# Redesigning a nanobody against a DUF4440 protein

The target is a DUF4440 domain-containing protein from Bacillota.

Target sequence: MKEKILTLEKNLYKLEYISNKEWLEKIIDNNFSECGKSGYLFYKKDTIESLLECTEDRPIKIYNYEYKKIDEKTYLVHYITKSQDKIYYRTSIWINNLELKLLYHQATEFHEKIDLIEY

Starting nanobody, numbered sequentially rather than by an antibody scheme: QVQLVESGGGSVQAGGSLRLSCAASGYSISTYATAWFRQAPGKGDERVAVIFSISGKANYADSVKGRFTISQDNAKNTVYLQMNSLKPEDTALYYCASHPPSEFADGDRNWGQGTQVTVSS

Here is the predicted structure of the unmutated complex.
Amino acid sequence: MKEKILTLEKNLYKLEYISNKEWLEKIIDNNFSECGKSGYLFYKKDTIESLLECTEDRPIKIYNYEYKKIDEKTYLVHYITKSQDKIYYRTSIWINNLELKLLYHQATEFHEKIDLIEY
Amino acid sequence: QVQLVESGGGSVQAGGSLRLSCAASGYSISTYATAWFRQAPGKGDERVAVIFSISGKANYADSVKGRFTISQDNAKNTVYLQMNSLKPEDTALYYCASHPPSEFADGDRNWGQGTQVTVSS
Repeated sequence: MKEKILTLEKNLYKLEYISNKEWLEKIIDNNFSECGKSGYLFYKKDTIESLLECTEDRPIKIYNYEYKKIDEKTYLVHYITKSQDKIYYRTSIWINNLELKLLYHQATEFHEKIDLIEY
Repeated sequence: QVQLVESGGGSVQAGGSLRLSCAASGYSISTYATAWFRQAPGKGDERVAVIFSISGKANYADSVKGRFTISQDNAKNTVYLQMNSLKPEDTALYYCASHPPSEFADGDRNWGQGTQVTVSS
């Protein structure tokens, strides 16, 4: 499960996957929400439409990946991404009922000095 | 240099109309989603409308649905907000922003300075 979720998180930054509406509809939970740089909540519909607007691949790497099973069906992950000289601490919640689906994502600008370990 | 410049704000009586413009420079609006936000006195920011340039879809806040219309003119590199049936509660600083919704998109956000709309009862 740890490696499966890491792969899904990586794929969310790859043009090949985020240009596929059917894949996005499959892996994102209907109750999904996210919040980050804008300070606003966005929901599944907004997230999918935003990702479909991406036309170029992005060299985003995942650093300091942490994984915890918090109950029978629920997984919490943390990781760091770097973009334009800023570092973001990210949190995702995944639920595995019948299918593994992304329920929540948070990105927060990270100000601590830390060693980045690529995963 | 990326810039967003809002215009078309002003004072209007309740029931009136205004058309706001968001003129973009330094990038093409056809490659970005664009949203209108408003900040009323004593309230947090509210996203009133968003237009997704590739799909052409628009989404609206419930508070403005049926009264406001977002549109874009790629030739003028400009996004519009047509505001009809204005109410005093629509009084706010209105501003536009590019690339607002998904943290997985991982792009820059650009914000305008805003244009004031004041609706008198």

Every structure and effect on binding described here comes from computer prediction, not laboratory measurement.

## The three CDR loops

Is A33V in CDR1, together with K57R in CDR2, harmful or helpful to the complex? Helpful, the prediction says, so this mutant becomes the parent. Ala33 only grazes target Glu53, whereas Val33 packs against target Phe42, a natural partner for a nonpolar side chain. Lys57's salt bridge to target Glu49 disappears, and Arg57 finds no steady partner. The whole nanobody also shifts, so neither change can claim the gain.

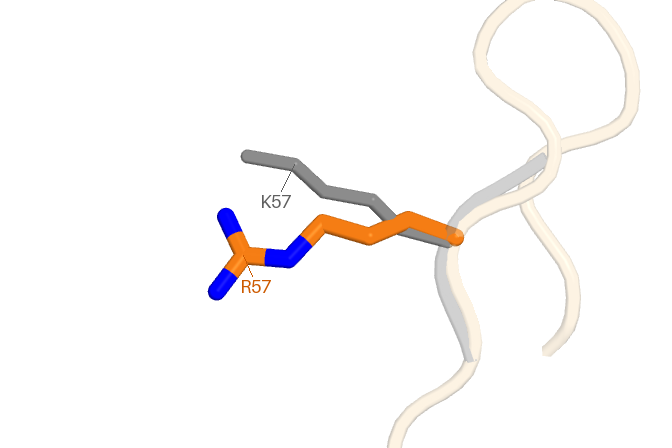
K57R with the old binder laid onto the new pose: old side chain gray, new one orange, and no target residue (blue in other close-ups) near enough to draw. In every panel, a dashed line is a polar contact in that particular model; only those that persist from model to model count as bonds in the text.

If P101A and R109G were made in CDR3, would binding suffer? No, predicted binding improves, and both carry forward. Ala101 keeps proline's contact with target Phe42 and hydrogen-bonds through its backbone to target Thr47 and Ser50. Unlike proline, alanine has a backbone NH to donate, which may help. Gly109 gives up a hydrogen bond to target Lys37, while binder Arg57 now reaches the backbone of target Leu41.

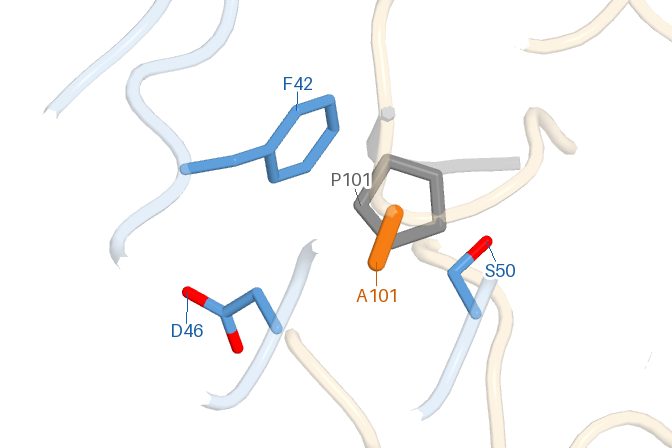
P101A beside target Phe42, Asp46 and Ser50.

Should we expect T31S in CDR1 and I54A in CDR2 to leave binding intact, or alter it? Alter it for the better, as modelled, making this the new parent. Ser31 still rests on target Glu53. Ala54 stays against target Lys45 and Glu49 and adds a backbone hydrogen bond to Lys45, while binder Arg57 gains a salt bridge to target Asp46. Smaller side chains may let the loops settle closer.

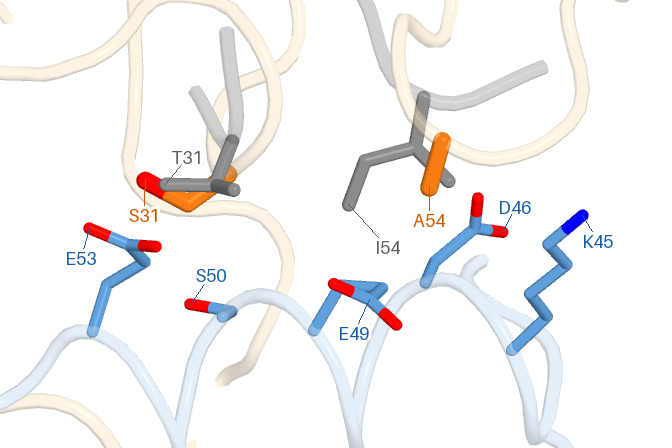
I54A and T31S with target Lys45, Asp46, Glu49, Ser50 and Glu53.

## Around target Tyr40 to Glu49

Does the V33I, R57K mutant bind more tightly than the parent? No, it is predicted to bind far less tightly. Ile33 covers target Tyr40 and Phe42 just as valine does. Lys57 keeps the charge but loses all of arginine's contacts with target Leu41, Tyr43 and Asp46. That is the likelier culprit, since lysine lacks arginine's flat, multiply hydrogen-bonding tip.

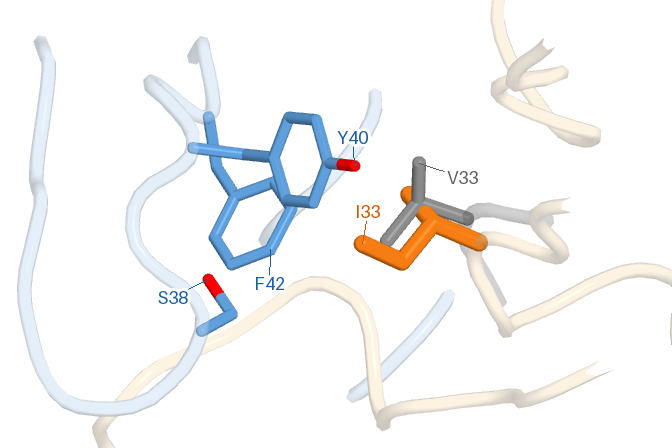
V33I against target Ser38, Tyr40 and Phe42.

Is the CDR2 pair F52L and R57E harmful or helpful? Harmful, in the model. Phe52 spans target Tyr40 and Phe42, but the smaller leucine reaches only Tyr40. Glu57 makes no lasting contact, and its negative charge is probably unwelcome near target Asp46.

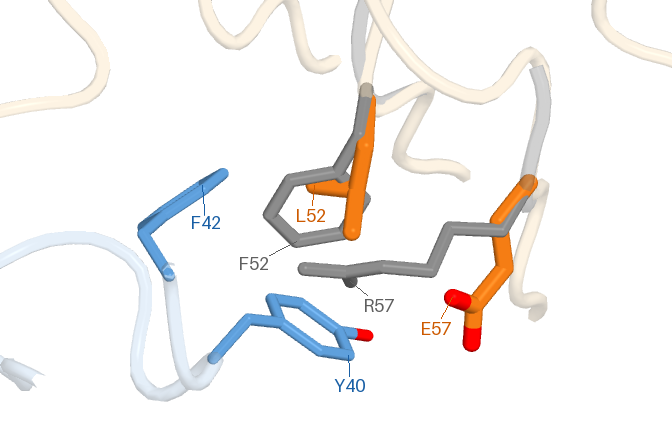
F52L and R57E near target Tyr40 and Phe42, with the old binder laid onto the new pose.

Would binding suffer with A54G, plus D106N in CDR3? No, it is expected to hold about steady, and the parent stays. Gly54 only brushes target Lys45 and Glu49, while Asn106 leans on target Arg58 as aspartate does. A new hydrogen bond from binder Ser55 to target Asp46 may offset the lost packing.

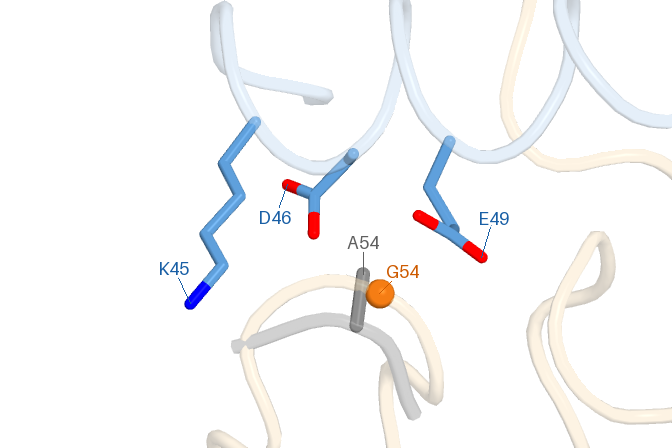
A54G near target Lys45, Asp46 and Glu49.

## CDR3 and the neighboring loops

Should S102R and D108Y, both in CDR3, leave binding intact or alter it? The prediction is a large turn for the worse. Ser102 hydrogen-bonds to target Glu34 and nestles against Thr47 and Leu51. Arginine might seem a good match for Glu34, but it loses that bond and lies along target Ser50, Leu51 and Cys54, suggesting it is too long for the spot. Tyr108 adds a hydrogen bond to target Gln84.

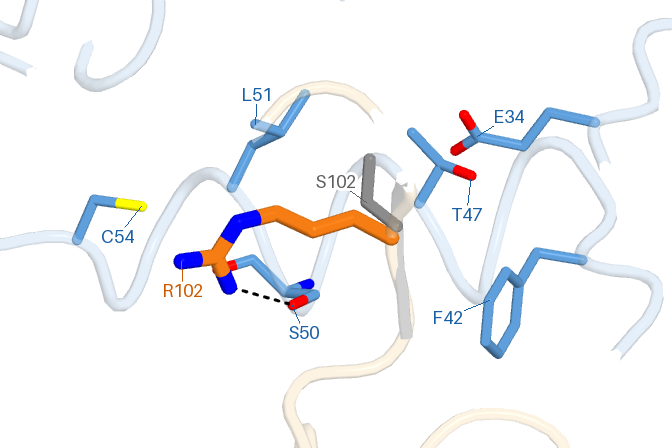
S102R among target Glu34, Phe42, Thr47, Ser50, Leu51 and Cys54.

Does R57K with P100F in CDR3 bind more tightly than the parent? No, computed binding is far weaker. Lys57 again loses arginine's hold on the target, and Phe100 finds no steady partner where proline skims target Phe42 and Ser50. Two poor mutants sharing R57K point toward that change, though neither isolates it.

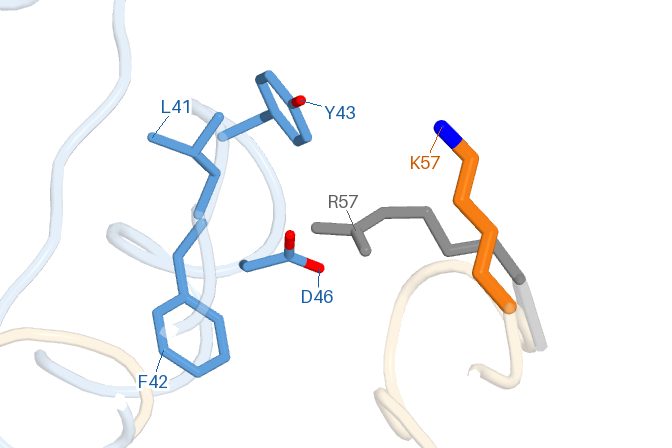
R57K beside target Leu41, Phe42, Tyr43 and Asp46.

Are F52Y and R57F harmful or helpful? Very harmful, by prediction. Tyr52 keeps target Phe42 but lets go of Tyr40. Phe57 is flat like arginine's tip, yet it can offer neither a salt bridge nor a side-chain hydrogen bond, and it makes no steady contact.

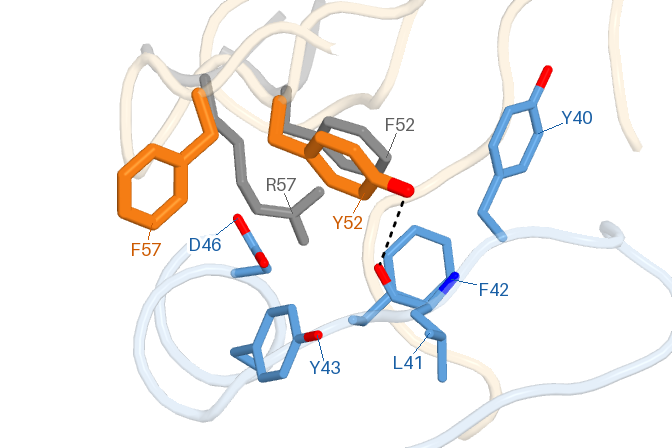
F52Y and R57F with target Tyr40, Leu41, Phe42, Tyr43 and Asp46.

If V33L were combined with F104N in CDR3, would binding suffer? Yes, modelled binding drops sharply. Leu33 retains target Tyr40 and Phe42. Phe104 fills a largely nonpolar pocket lined by target Leu12, Tyr13, Leu102 and His105. Asparagine adds hydrogen bonds to Leu12 and Arg58 but leaves Leu102 and His105, and binder Ser102 loses target Glu34. The polar bonds probably cannot replace a buried ring.

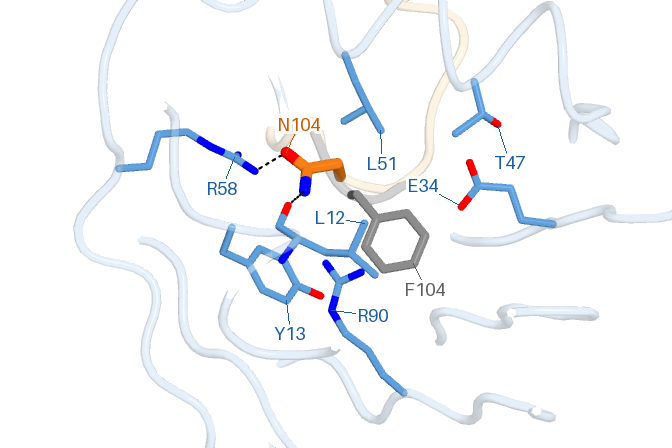
F104N amid target Leu12, Tyr13, Glu34, Thr47, Leu51, Arg58 and Arg90.

Would the CDR1 changes S28L and V33E leave binding intact, or alter it? They are predicted to make it much worse. Leu28 gains packing on target Glu53. The binder's Glu33 hydrogen-bonds to target Ser38 and keeps Phe42 but loses Tyr40, and the salt bridge from binder Arg57 to target Asp46 breaks. A charge likely sits poorly on this aromatic patch.

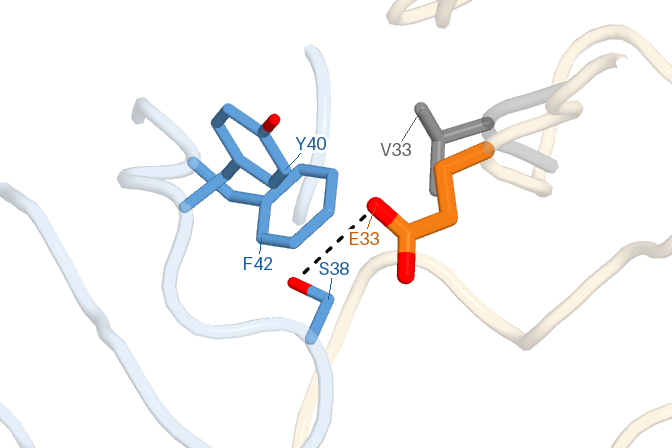
V33E next to target Ser38, Tyr40 and Phe42.

Does the P100V, A101G mutant bind more tightly than the parent? No, about as tightly in the model, so it is not kept. Val100, like proline, only skims the target, and Gly101 loses alanine's packing on target Phe42 and Asp46. The nanobody shifts, moving Val33 onto target Ser50 and framework Phe37 onto target Tyr40, which may compensate.

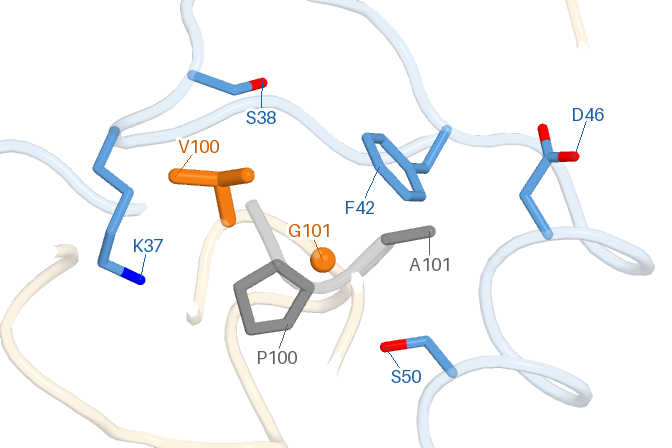
A101G and P100V near target Lys37, Ser38, Phe42, Asp46 and Ser50.

## Beside target Lys37, Ser50 and Asp46

Is Y32H in CDR1, with A105L in CDR3, harmful or helpful? Helpful, as computed, and this mutant becomes the parent. Position 32 has no steady target contact before or after. Ala105 hardly reaches the target, whereas leucine packs on target Ser50, Leu51 and Cys54 and hydrogen-bonds through its backbone to Lys37. Covering this fairly nonpolar patch is the plausible source of the gain.

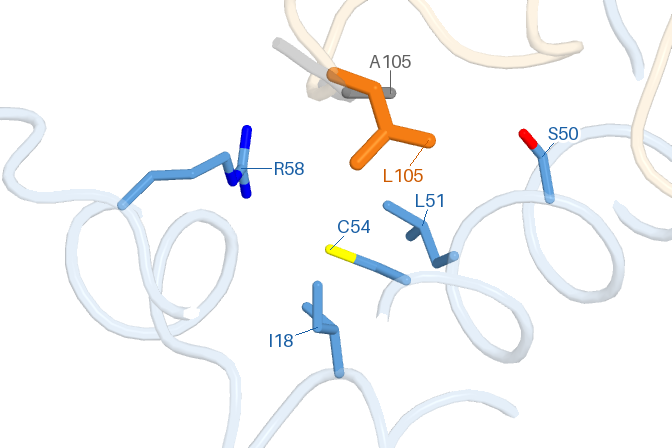
A105L with target Ile18, Ser50, Leu51, Cys54 and Arg58.

Would binding suffer with P100Y and G107F in CDR3? Yes, it is expected to weaken. Tyr100 gains packing on target Ser50 and Glu53, but Phe107 loses glycine's backbone hydrogen bond to target Lys37, and binder Ser102 slips off target Leu51. The loop may need glycine's flexibility here.

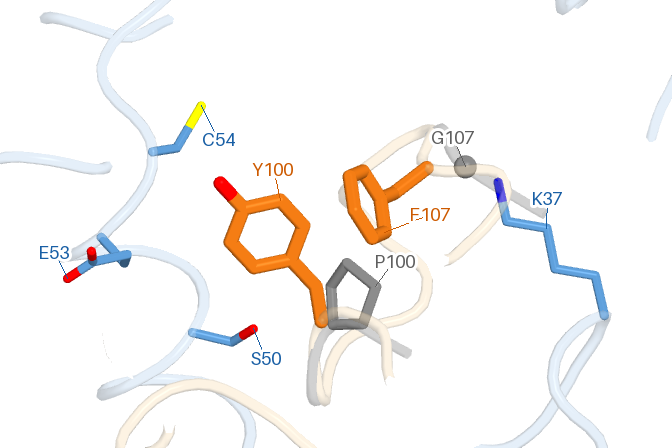
P100Y and G107F around target Lys37, Ser50, Glu53 and Cys54.

Should we expect R57H, with H99Y in CDR3, to leave binding intact or alter it? Alter it for the worse, the model says. The shorter His57 keeps none of arginine's contacts. Tyr99 still touches target Ser38 and adds Tyr40, but forfeits histidine's hydrogen bond to target Lys37. Either loss could matter.

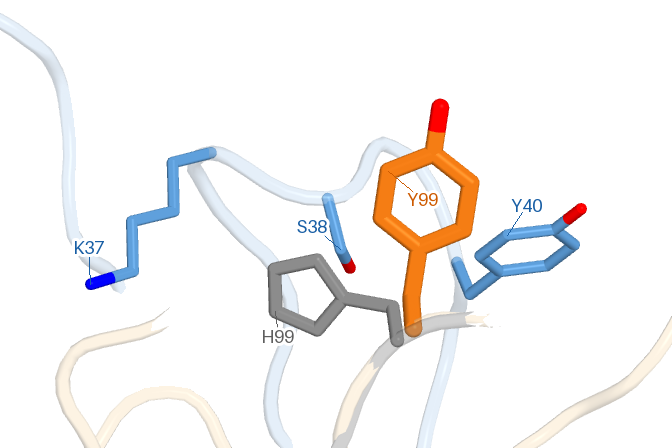
H99Y beside target Lys37, Ser38 and Tyr40.

Does the CDR2 mutant with S55V and R57I bind more tightly than the parent? No, predicted binding is far weaker. Val55 trades serine's hydrogen bond to target Asp46 for packing on Lys45, and Ile57 has no steady partner. Both polar links to Asp46 are gone, which probably explains much of the drop.

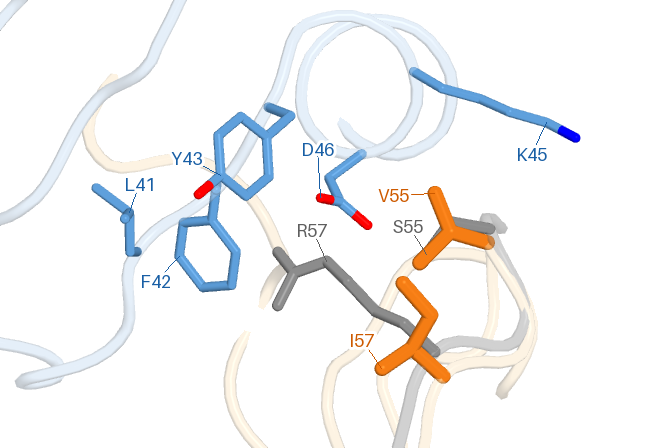
R57I and S55V with target Leu41, Phe42, Tyr43, Lys45 and Asp46.

## The whole interface

The best design carries T31S, Y32H, A33V, I54A, K57R, P101A, A105L and R109G. It is predicted to bind far better than the starting nanobody, with a confidently modelled interface.

Final sequence: QVQLVESGGGSVQAGGSLRLSCAASGYSISSHVTAWFRQAPGKGDERVAVIFSASGRANYADSVKGRFTISQDNAKNTVYLQMNSLKPEDTALYYCASHPASEFLDGDGNWGQGTQVTVSS

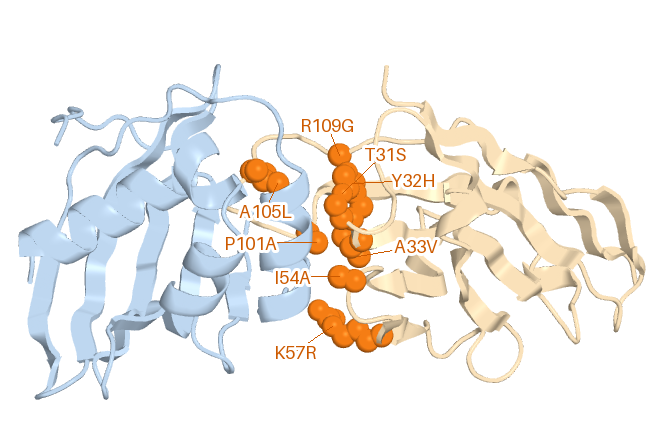
The final complex, with the target pale blue, the binder pale orange and side chains that differ from the start as orange spheres.

What does this target want? Changes came in pairs, so each preference is an inference. The predictions favor nonpolar cover for target Tyr40 and Phe42, supplied by binder Val33 and Phe52. They favor arginine at binder position 57, reaching target Leu41, Tyr43 and Asp46, with Ser55 also bonding to Asp46. Every mutant that replaces this arginine fares worse, even with lysine.

In CDR3, the predictions favor the Phe104 ring in the pocket by target Leu12 and Tyr13, and Leu105 against target Leu51 and Cys54. Small residues suit binder positions 101 and 102, with serine at 102 bonding to target Glu34. His99 and Gly107 hold target Lys37, and binder Glu103, never varied, hydrogen-bonds to target Glu34, Lys37, Ser38 and Arg90.

The predictions argue against a negative charge at binder position 33 or 57, a small polar residue at 104, and bulk at 102 or 107. Aromatic rings at 100 bring no predicted gain in the pairs tried.